The target is a bacterial aldehyde-activating protein.

Target sequence: MTVLCHCLDCQRRSGSPFGVMAYFPAGSVVITGPATEYRRETDSGAYYVHGFCPACGSTVFSRPGKYPEMIGIAVGALADPAFPMPARSVYEQSRHSWVMLPEAMPRHPRGRDS

Starting minibinder sequence: GKHRITEEELREVMRRFREELADYPGAGVYIDPEKLLRELGISAEELARRLRGVSPDSEEFAERAAEVIREAYRRAQRQ

All structures and binding outcomes here are computed predictions, not measurements.

## Design 1

Q: What does Y30R/R74A do to the starting binder?

A: By the model, it is far less likely to bind, so the start is kept. Binder Tyr30, on the strand, pairs backbones with target Val30 and rests against it, while binder Arg74, in helix 4, lies on target Pro84. The variant has no reliable placement. Arginine may suit the nonpolar valine poorly, and alanine may fall short of the proline.

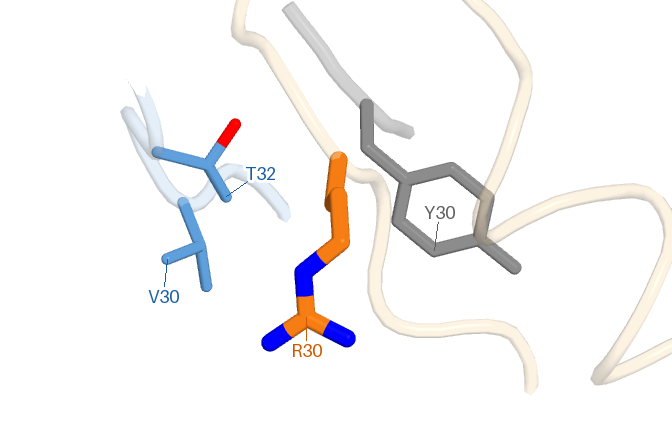
Y30R beside target Val30 and Thr32, with the old side chain gray, the new one orange and target residues blue. Only one of the repeated predictions is pictured each time, with dashes for its possible hydrogen bonds; only those that persist from model to model count as bonds in the text.

## Design 2

Q: How does L36T/Y73T compare with the start?

A: It is far less likely to bind, by the model, and is dropped. Binder Leu36, in helix 2, covers target Phe24, Pro25 and Ser28. Binder Tyr73, in helix 4, contacts target Phe24 and Phe83 and hydrogen-bonds to the target backbone at Met1, Thr2 and Tyr23. No dependable complex emerges, perhaps because short threonines cannot fill either space.

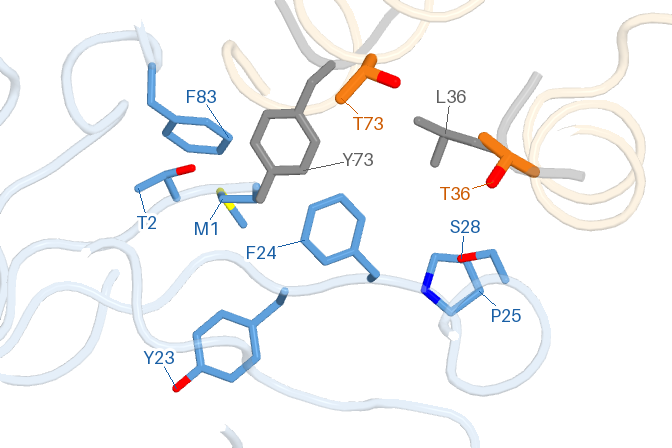
L36T/Y73T near target Met1, Phe24, Pro25 and Phe83.

## Design 3

Q: What happens with A27V/F61E/Q77R?

A: The model makes binding far less likely, and the start stays. Binder Ala27, in a loop, touches target Ala35 and Cys53, and binder Gln77, in helix 4, hydrogen-bonds to the backbone of target Thr2 and Met85. Binder Phe61 has no lasting target contact, though a charge there could disturb the fold. With the variant's position uncertain, no single mutation can be blamed.

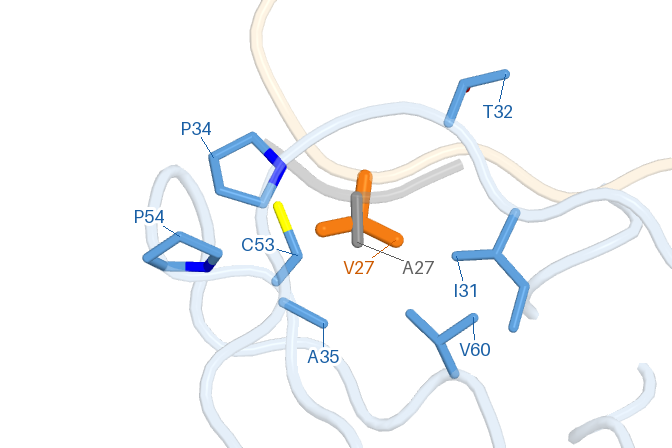
A27V near target Ala35, Cys53 and Val60.

## Design 4

Q: What follows from the loop mutations Y24L/P25S?

A: This design is less likely to bind than the start, by the model, and is set aside. Binder Tyr24 leans on target Cys53, while binder Pro25 only grazes target Pro34 and Ala55. The new contacts are unresolved, but losing the aromatic ring and the rigid proline may loosen the loop.

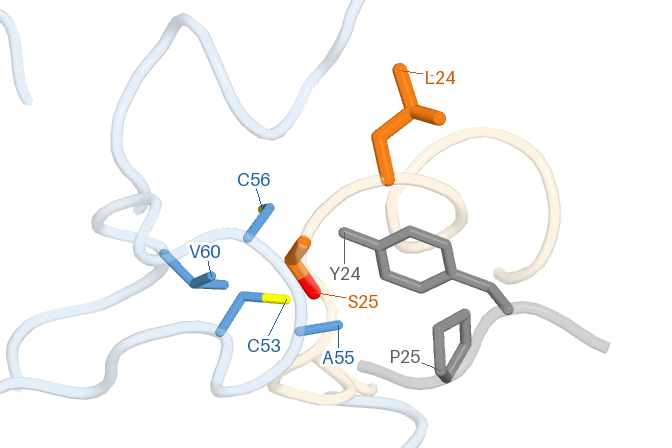
Y24L/P25S overlaid on the earlier pose, near target Cys53, Ala55 and Cys56.

## Design 5

Q: How does V29I/Y30R/Y73M fare?

A: Binding is far less likely in the model, so the start remains. On the binder's strand, Val29 meets target Ile73 and Tyr30 meets target Val30. The variant cannot be placed with confidence. Methionine lacks the ring and hydroxyl that binder Tyr73 uses, a plausible cost, although Y30R also appears in design 1 and may contribute.

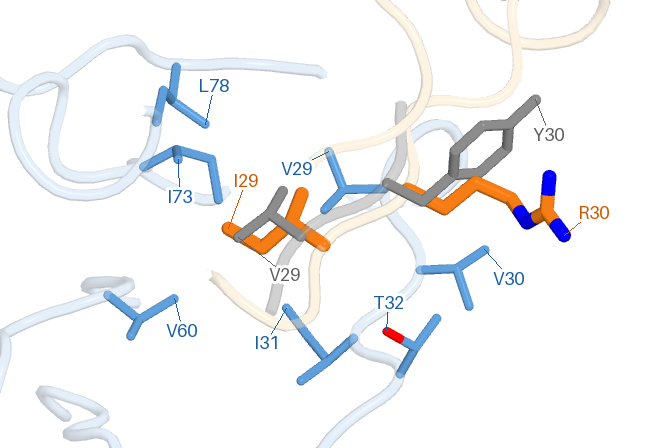
V29I/Y30R near target Val30, Ile31, Thr32 and Ile73.

## Design 6

Q: What is the effect of G26A/E39L/R74V?

A: The model finds it far less likely to bind than the start, and it is discarded. Binder Gly26 skims the target around Pro34 and Cys53, binder Glu39 in helix 2 touches target Pro25, and binder Arg74 touches target Pro84. No clear binding arrangement remains. The loop may need glycine's flexibility, or branched valine may unsettle helix 4.

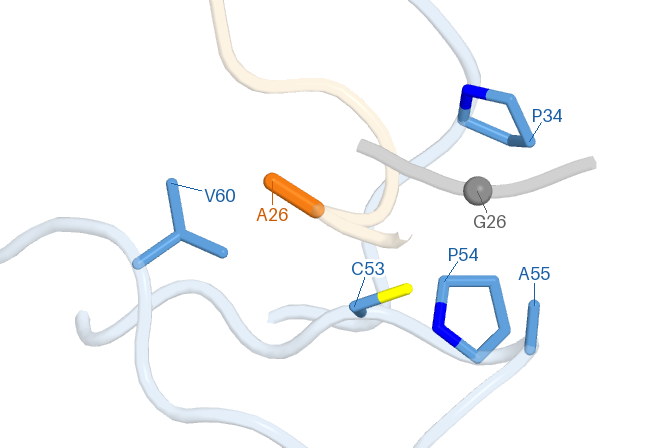
G26A overlaid on the earlier pose, near target Pro34, Cys53 and Ala55.

## Design 7

Q: Where does A27D/G28S leave the binder?

A: Far less likely to bind, by the model, so the start is retained. Binder Ala27 and Gly28 form backbone hydrogen bonds with target Pro34 and Thr32, respectively. The variant gives no trustworthy complex. Aspartate may be unwelcome beside nonpolar target Ala35 and Cys53, and serine may crowd the paired backbones.

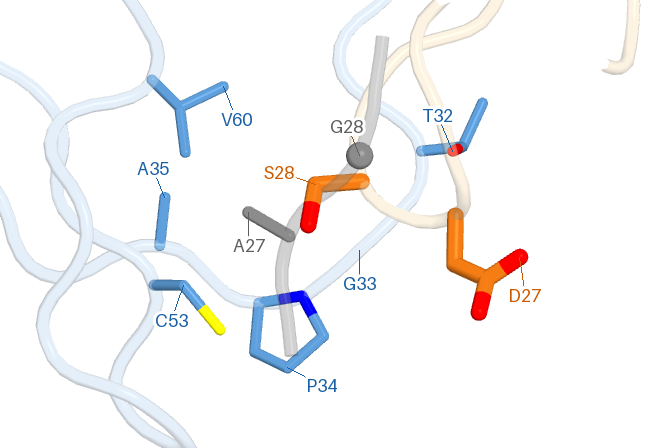
A27D/G28S near target Thr32, Pro34, Ala35 and Cys53.

## Design 8

Q: What does M14D/Y30L do?

A: By the model, it is about as likely to bind as the start, which stays. Binder Leu30 keeps the backbone bond to target Val30, while its packing shifts to target Thr32, suggesting that this position can do without a ring. Binder position 14, in helix 1, has no lasting target contact either way. Binder Ala27 loses its bond to target Pro34.

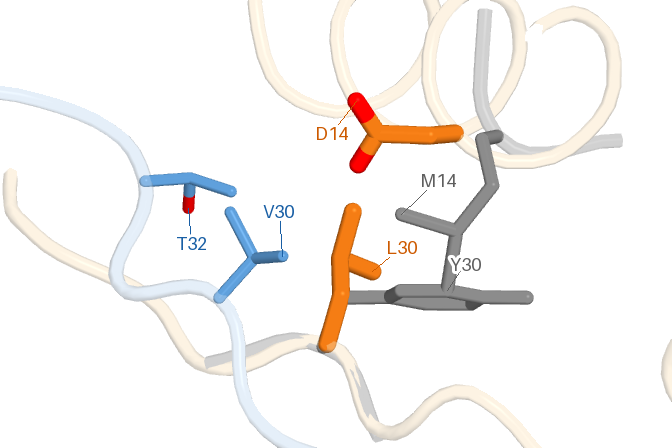
M14D/Y30L with target Val30 and Thr32.

## Design 9

Q: How does A27V/Y30M/A65L compare with the start?

A: It is more likely to bind, by the model, and becomes the best design so far. Binder Val27 gives up the backbone bond to target Pro34 but reaches target Val60 as well as Ala35 and Cys53, perhaps filling that nonpolar patch better. Binder Met30 preserves tyrosine's contacts with target Val30, and binder Val29 gains target Ile31. Binder position 65, in helix 4, stays off the interface. No mutation is isolated, but A27V, also in design 3, is evidently tolerable here.

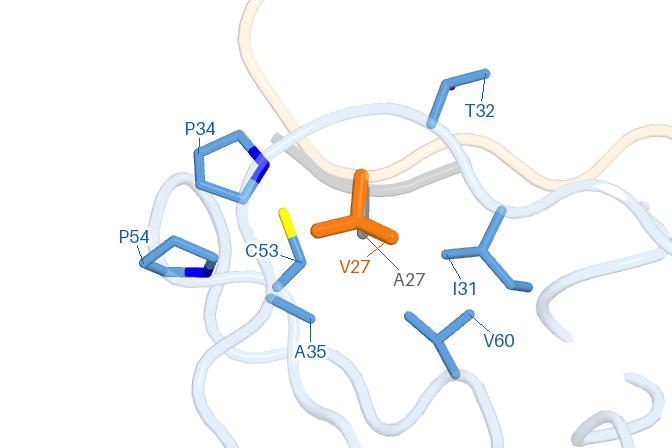
A27V among target Ile31, Ala35, Cys53 and Val60.

## Design 10

Q: What happens when Y24M/I31N/Q77L is added to design 9?

A: Binding becomes far less likely in the model, and design 9 stays. Binder Tyr24 now has no persistent target contact, but binder Ile31 sits against target Phe24 and Val29, where polar asparagine probably fits badly. Leucine cannot make binder Gln77's side-chain hydrogen bonds to target Thr2 and Met85. Either loss could explain why no convincing complex forms.

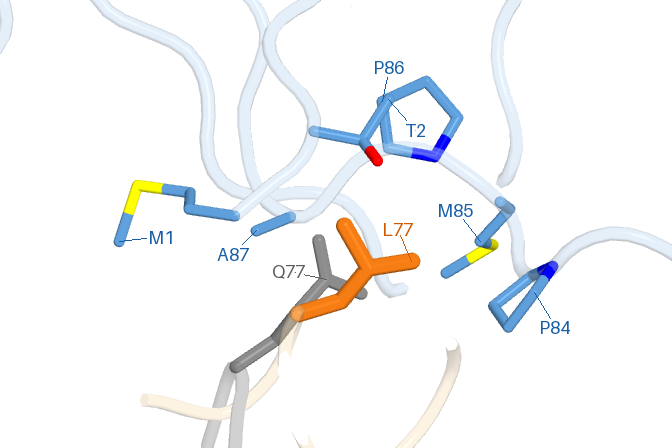
Q77L overlaid on the earlier pose, near target Met1, Thr2 and Met85.

## Design 11

Q: How does V27S/Y73F fare against design 9?

A: The model rates it far less likely to bind, so it is dropped. Serine offers less nonpolar surface than binder Val27 to target Ala35, Cys53 and Val60. Phenylalanine keeps binder Tyr73's ring but lacks the hydroxyl that bonds to target Met1, Thr2 and Tyr23. Both may matter, though the variant's contacts are uncertain.

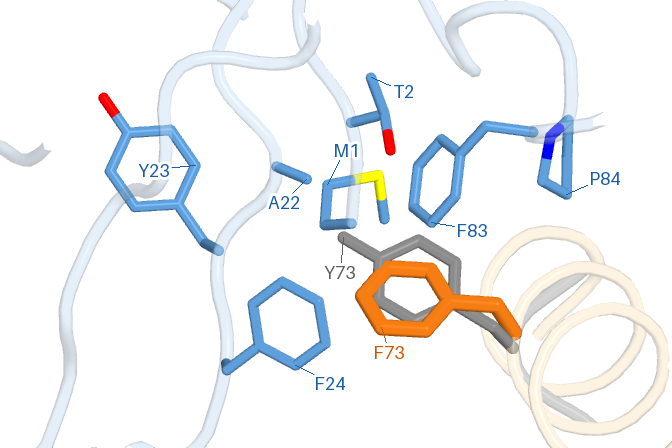
Y73F near target Met1, Thr2, Tyr23 and Phe83.

## Design 12

Q: What comes of R74M/Q77E in helix 4?

A: It is far less likely to bind, by the model, and design 9 remains. Binder Arg74 rests on target Pro84, while binder Gln77 lies against target Met1 and Ala87 and bonds to the nearby backbone. The variant finds no reliable position. Charged glutamate resembles glutamine in shape but cannot donate hydrogen bonds, which may break that link.

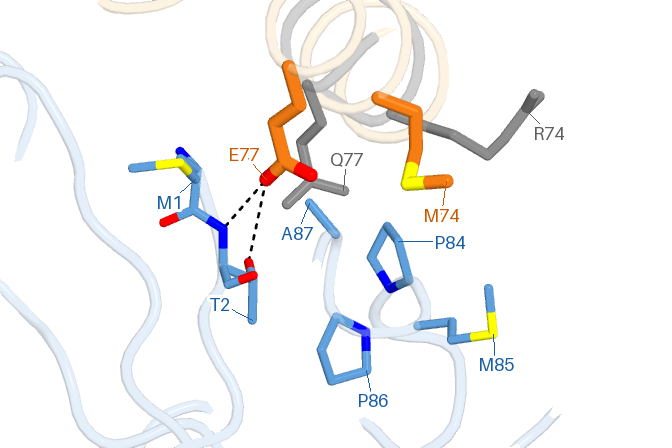
R74M/Q77E near target Thr2, Pro84, Met85 and Ala87.

## Design 13

Q: What does Y73F/R74P do to design 9?

A: By the model, binding is far less likely, and neither mutation is kept. Binder Tyr73 again loses its hydrogen-bonding hydroxyl, and proline replaces the arginine that lies on target Pro84. Proline has no backbone amide hydrogen and may distort helix 4, though no dependable structure is available to show this.

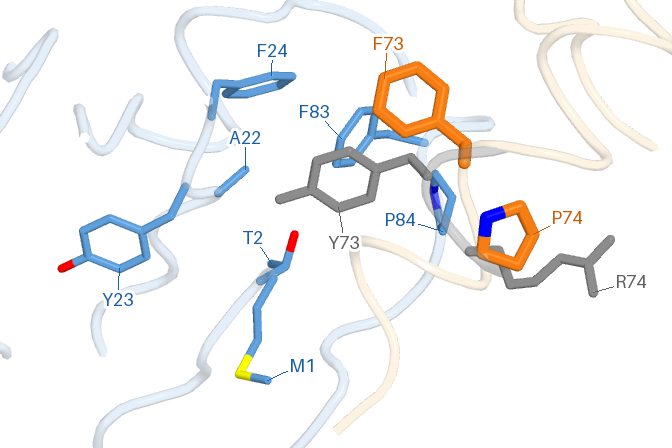
Y73F/R74P overlaid on the earlier pose, near target Tyr23, Phe83 and Pro84.

## Design 14

Q: What follows from D23Q/L37F, in helices 1 and 2?

A: The model finds it far more likely to bind than design 9, making it the best design so far. Neither position holds a target contact before or after. Elsewhere, binder Arg18 gains target Val30, binder Lys35 gains target Gly27, and binder Leu36 trades target Phe24 for Pro25. The mutations may adjust how the helices sit, but the contacts do not readily explain so large a gain.

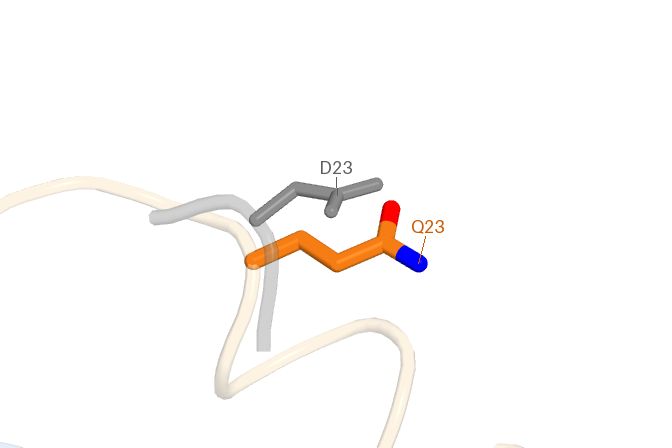
D23Q, with no target residue close enough to be drawn.

## Design 15

Q: How does Y73L/Q77R compare with design 14?

A: It is far less likely to bind, by the model, and design 14 stays. Binder Leu73 still touches target Phe24 and Phe83, and binder Arg77 still touches target Ala87. However, both lose target Met1, and the hydrogen bonds to target Met1, Thr2, Tyr23 and Met85 disappear. The remaining packing seems insufficient to replace them.

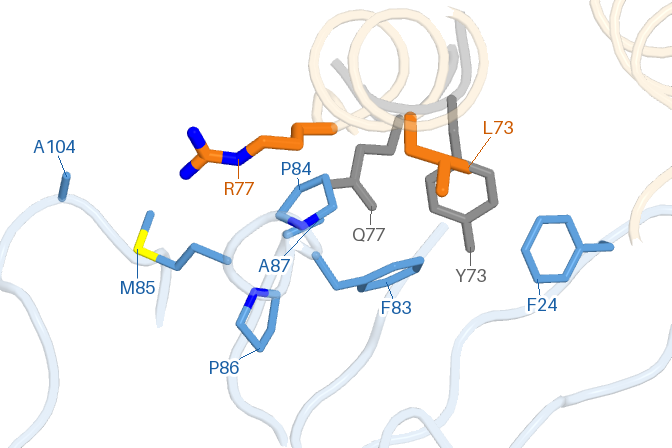
Y73L/Q77R near target Phe24, Phe83, Met85 and Ala87.

## Design 16

Q: What is the effect of E39A/E59P on design 14?

A: Binding is more likely in the model, and this becomes the best design so far. Binder Ala39 touches target Pro25 as glutamate does, and binder position 59, in a loop, stays off the interface. Removing a charge beside the target's proline or stiffening the binder's loop might help, but the unchanged contacts do not settle the cause.

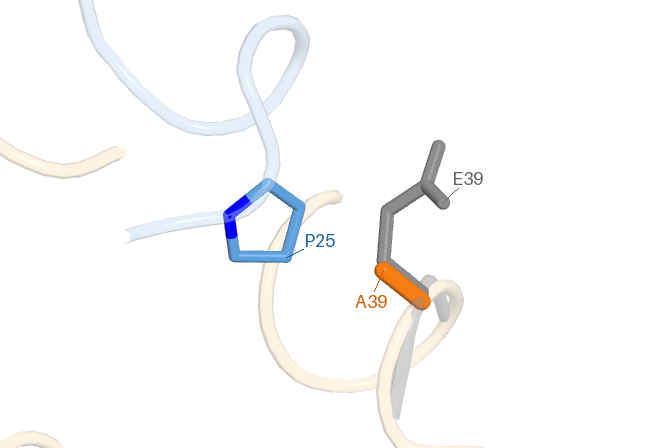
E39A beside target Pro25.

## Design 17

Q: Where does D32L/Y73F leave the binder?

A: Far less likely to bind than design 16, by the model, so both mutations are dropped. Binder Asp32, just past the strand, shares a backbone hydrogen bond with target Ser28. Leucine could keep that bond in principle, but the variant cannot be reliably placed. Y73F again accompanies a large decline, which points to binder Tyr73's hydroxyl, although it is never changed alone.

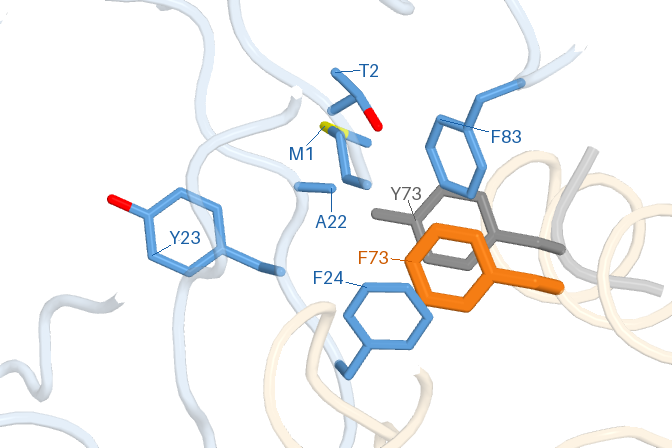
Y73F overlaid on the earlier pose, near target Met1, Thr2 and Tyr23.

## Design 18

Q: What happens with H3Y/L36F/L40E?

A: The model judges it about as likely to bind as design 16, which is retained. Binder Phe36 keeps leucine's contacts with target Pro25 and Ser28 and adds target Phe24. Binder Glu40 just brushes target Pro25, where leucine has no lasting contact, and binder position 3 stays off the interface. The added aromatic contact may bring little, or the other mutations may offset it.

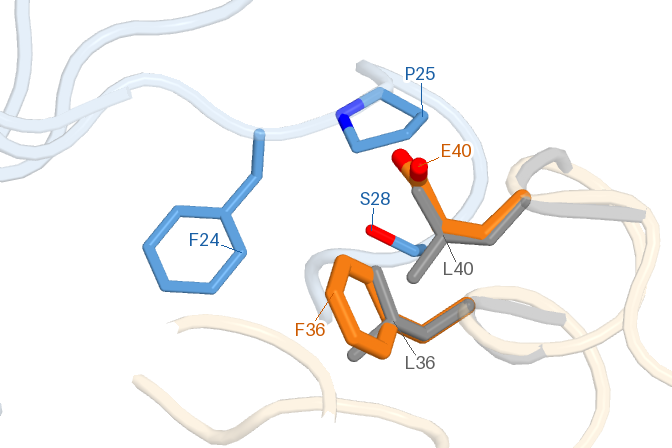
L36F/L40E near target Phe24, Pro25 and Ser28.

## Design 19

Q: How does L21R/K35R fare against design 16?

A: By the model, it is less likely to bind, and it is set aside. Binder position 21, in helix 1, still meets target Thr32, and position 35 still meets target Gly27 and Ser28. Binder Ala22 loses target Thr32, while binder Val29 regains target Ile31. These shifts explain little, though a charge replacing leucine may disturb how helix 1 sits.

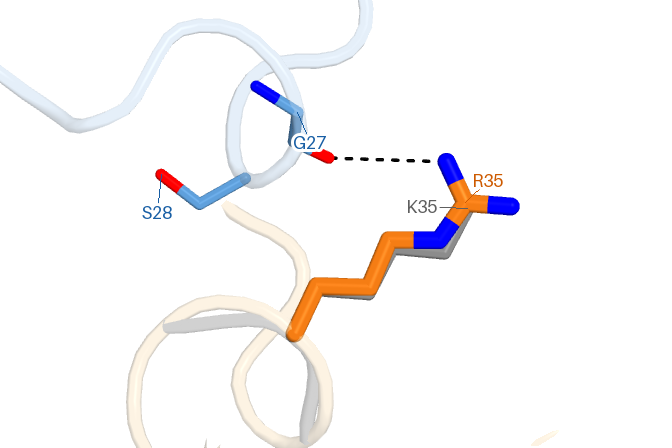
K35R beside target Gly27 and Ser28.

## What the predictions favor

The overall best is design 16, which carries D23Q/A27V/Y30M/L37F/E39A/E59P/A65L and, by the model, is far more likely to bind than the start.

Final sequence: GKHRITEEELREVMRRFREELAQYPGVGVMIDPEKLFRALGISAEELARRLRGVSPDSPEFAERLAEVIREAYRRAQRQ

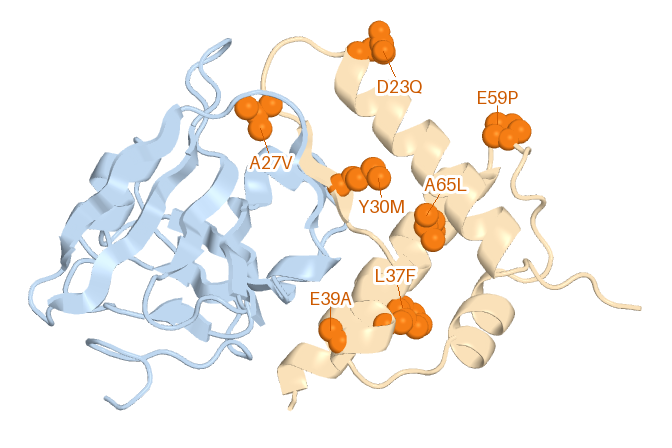
The whole final complex, with the target pale blue, the binder pale orange and side chains that differ from the start as orange spheres.

The predictions favor keeping binder Tyr73 and Gln77, whose side chains both pack against the target and hydrogen-bond to its backbone. Beside them, binder Arg70 forms a salt bridge with target Asp80, and binder Arg74 covers target Pro84. Every design altering binder position 73, 74 or 77 fares far worse, though always with other mutations present.

They also favor backbone pairing of binder Gly28, Met30 and Asp32 with target Thr32, Val30 and Ser28, supported by nonpolar binder side chains: valine at 27 and 29, isoleucine at 31, and methionine, tyrosine or leucine at 30. Near target Pro25, leucine or phenylalanine suits binder position 36, and alanine suffices at 39. Binder Gln23 and Phe37 are favored as a pair despite lacking steady target contacts.

The predictions argue against removing the hydrogen-bonding groups at binder positions 73 and 77, and against charged or strongly polar side chains at 27, 30 and 31.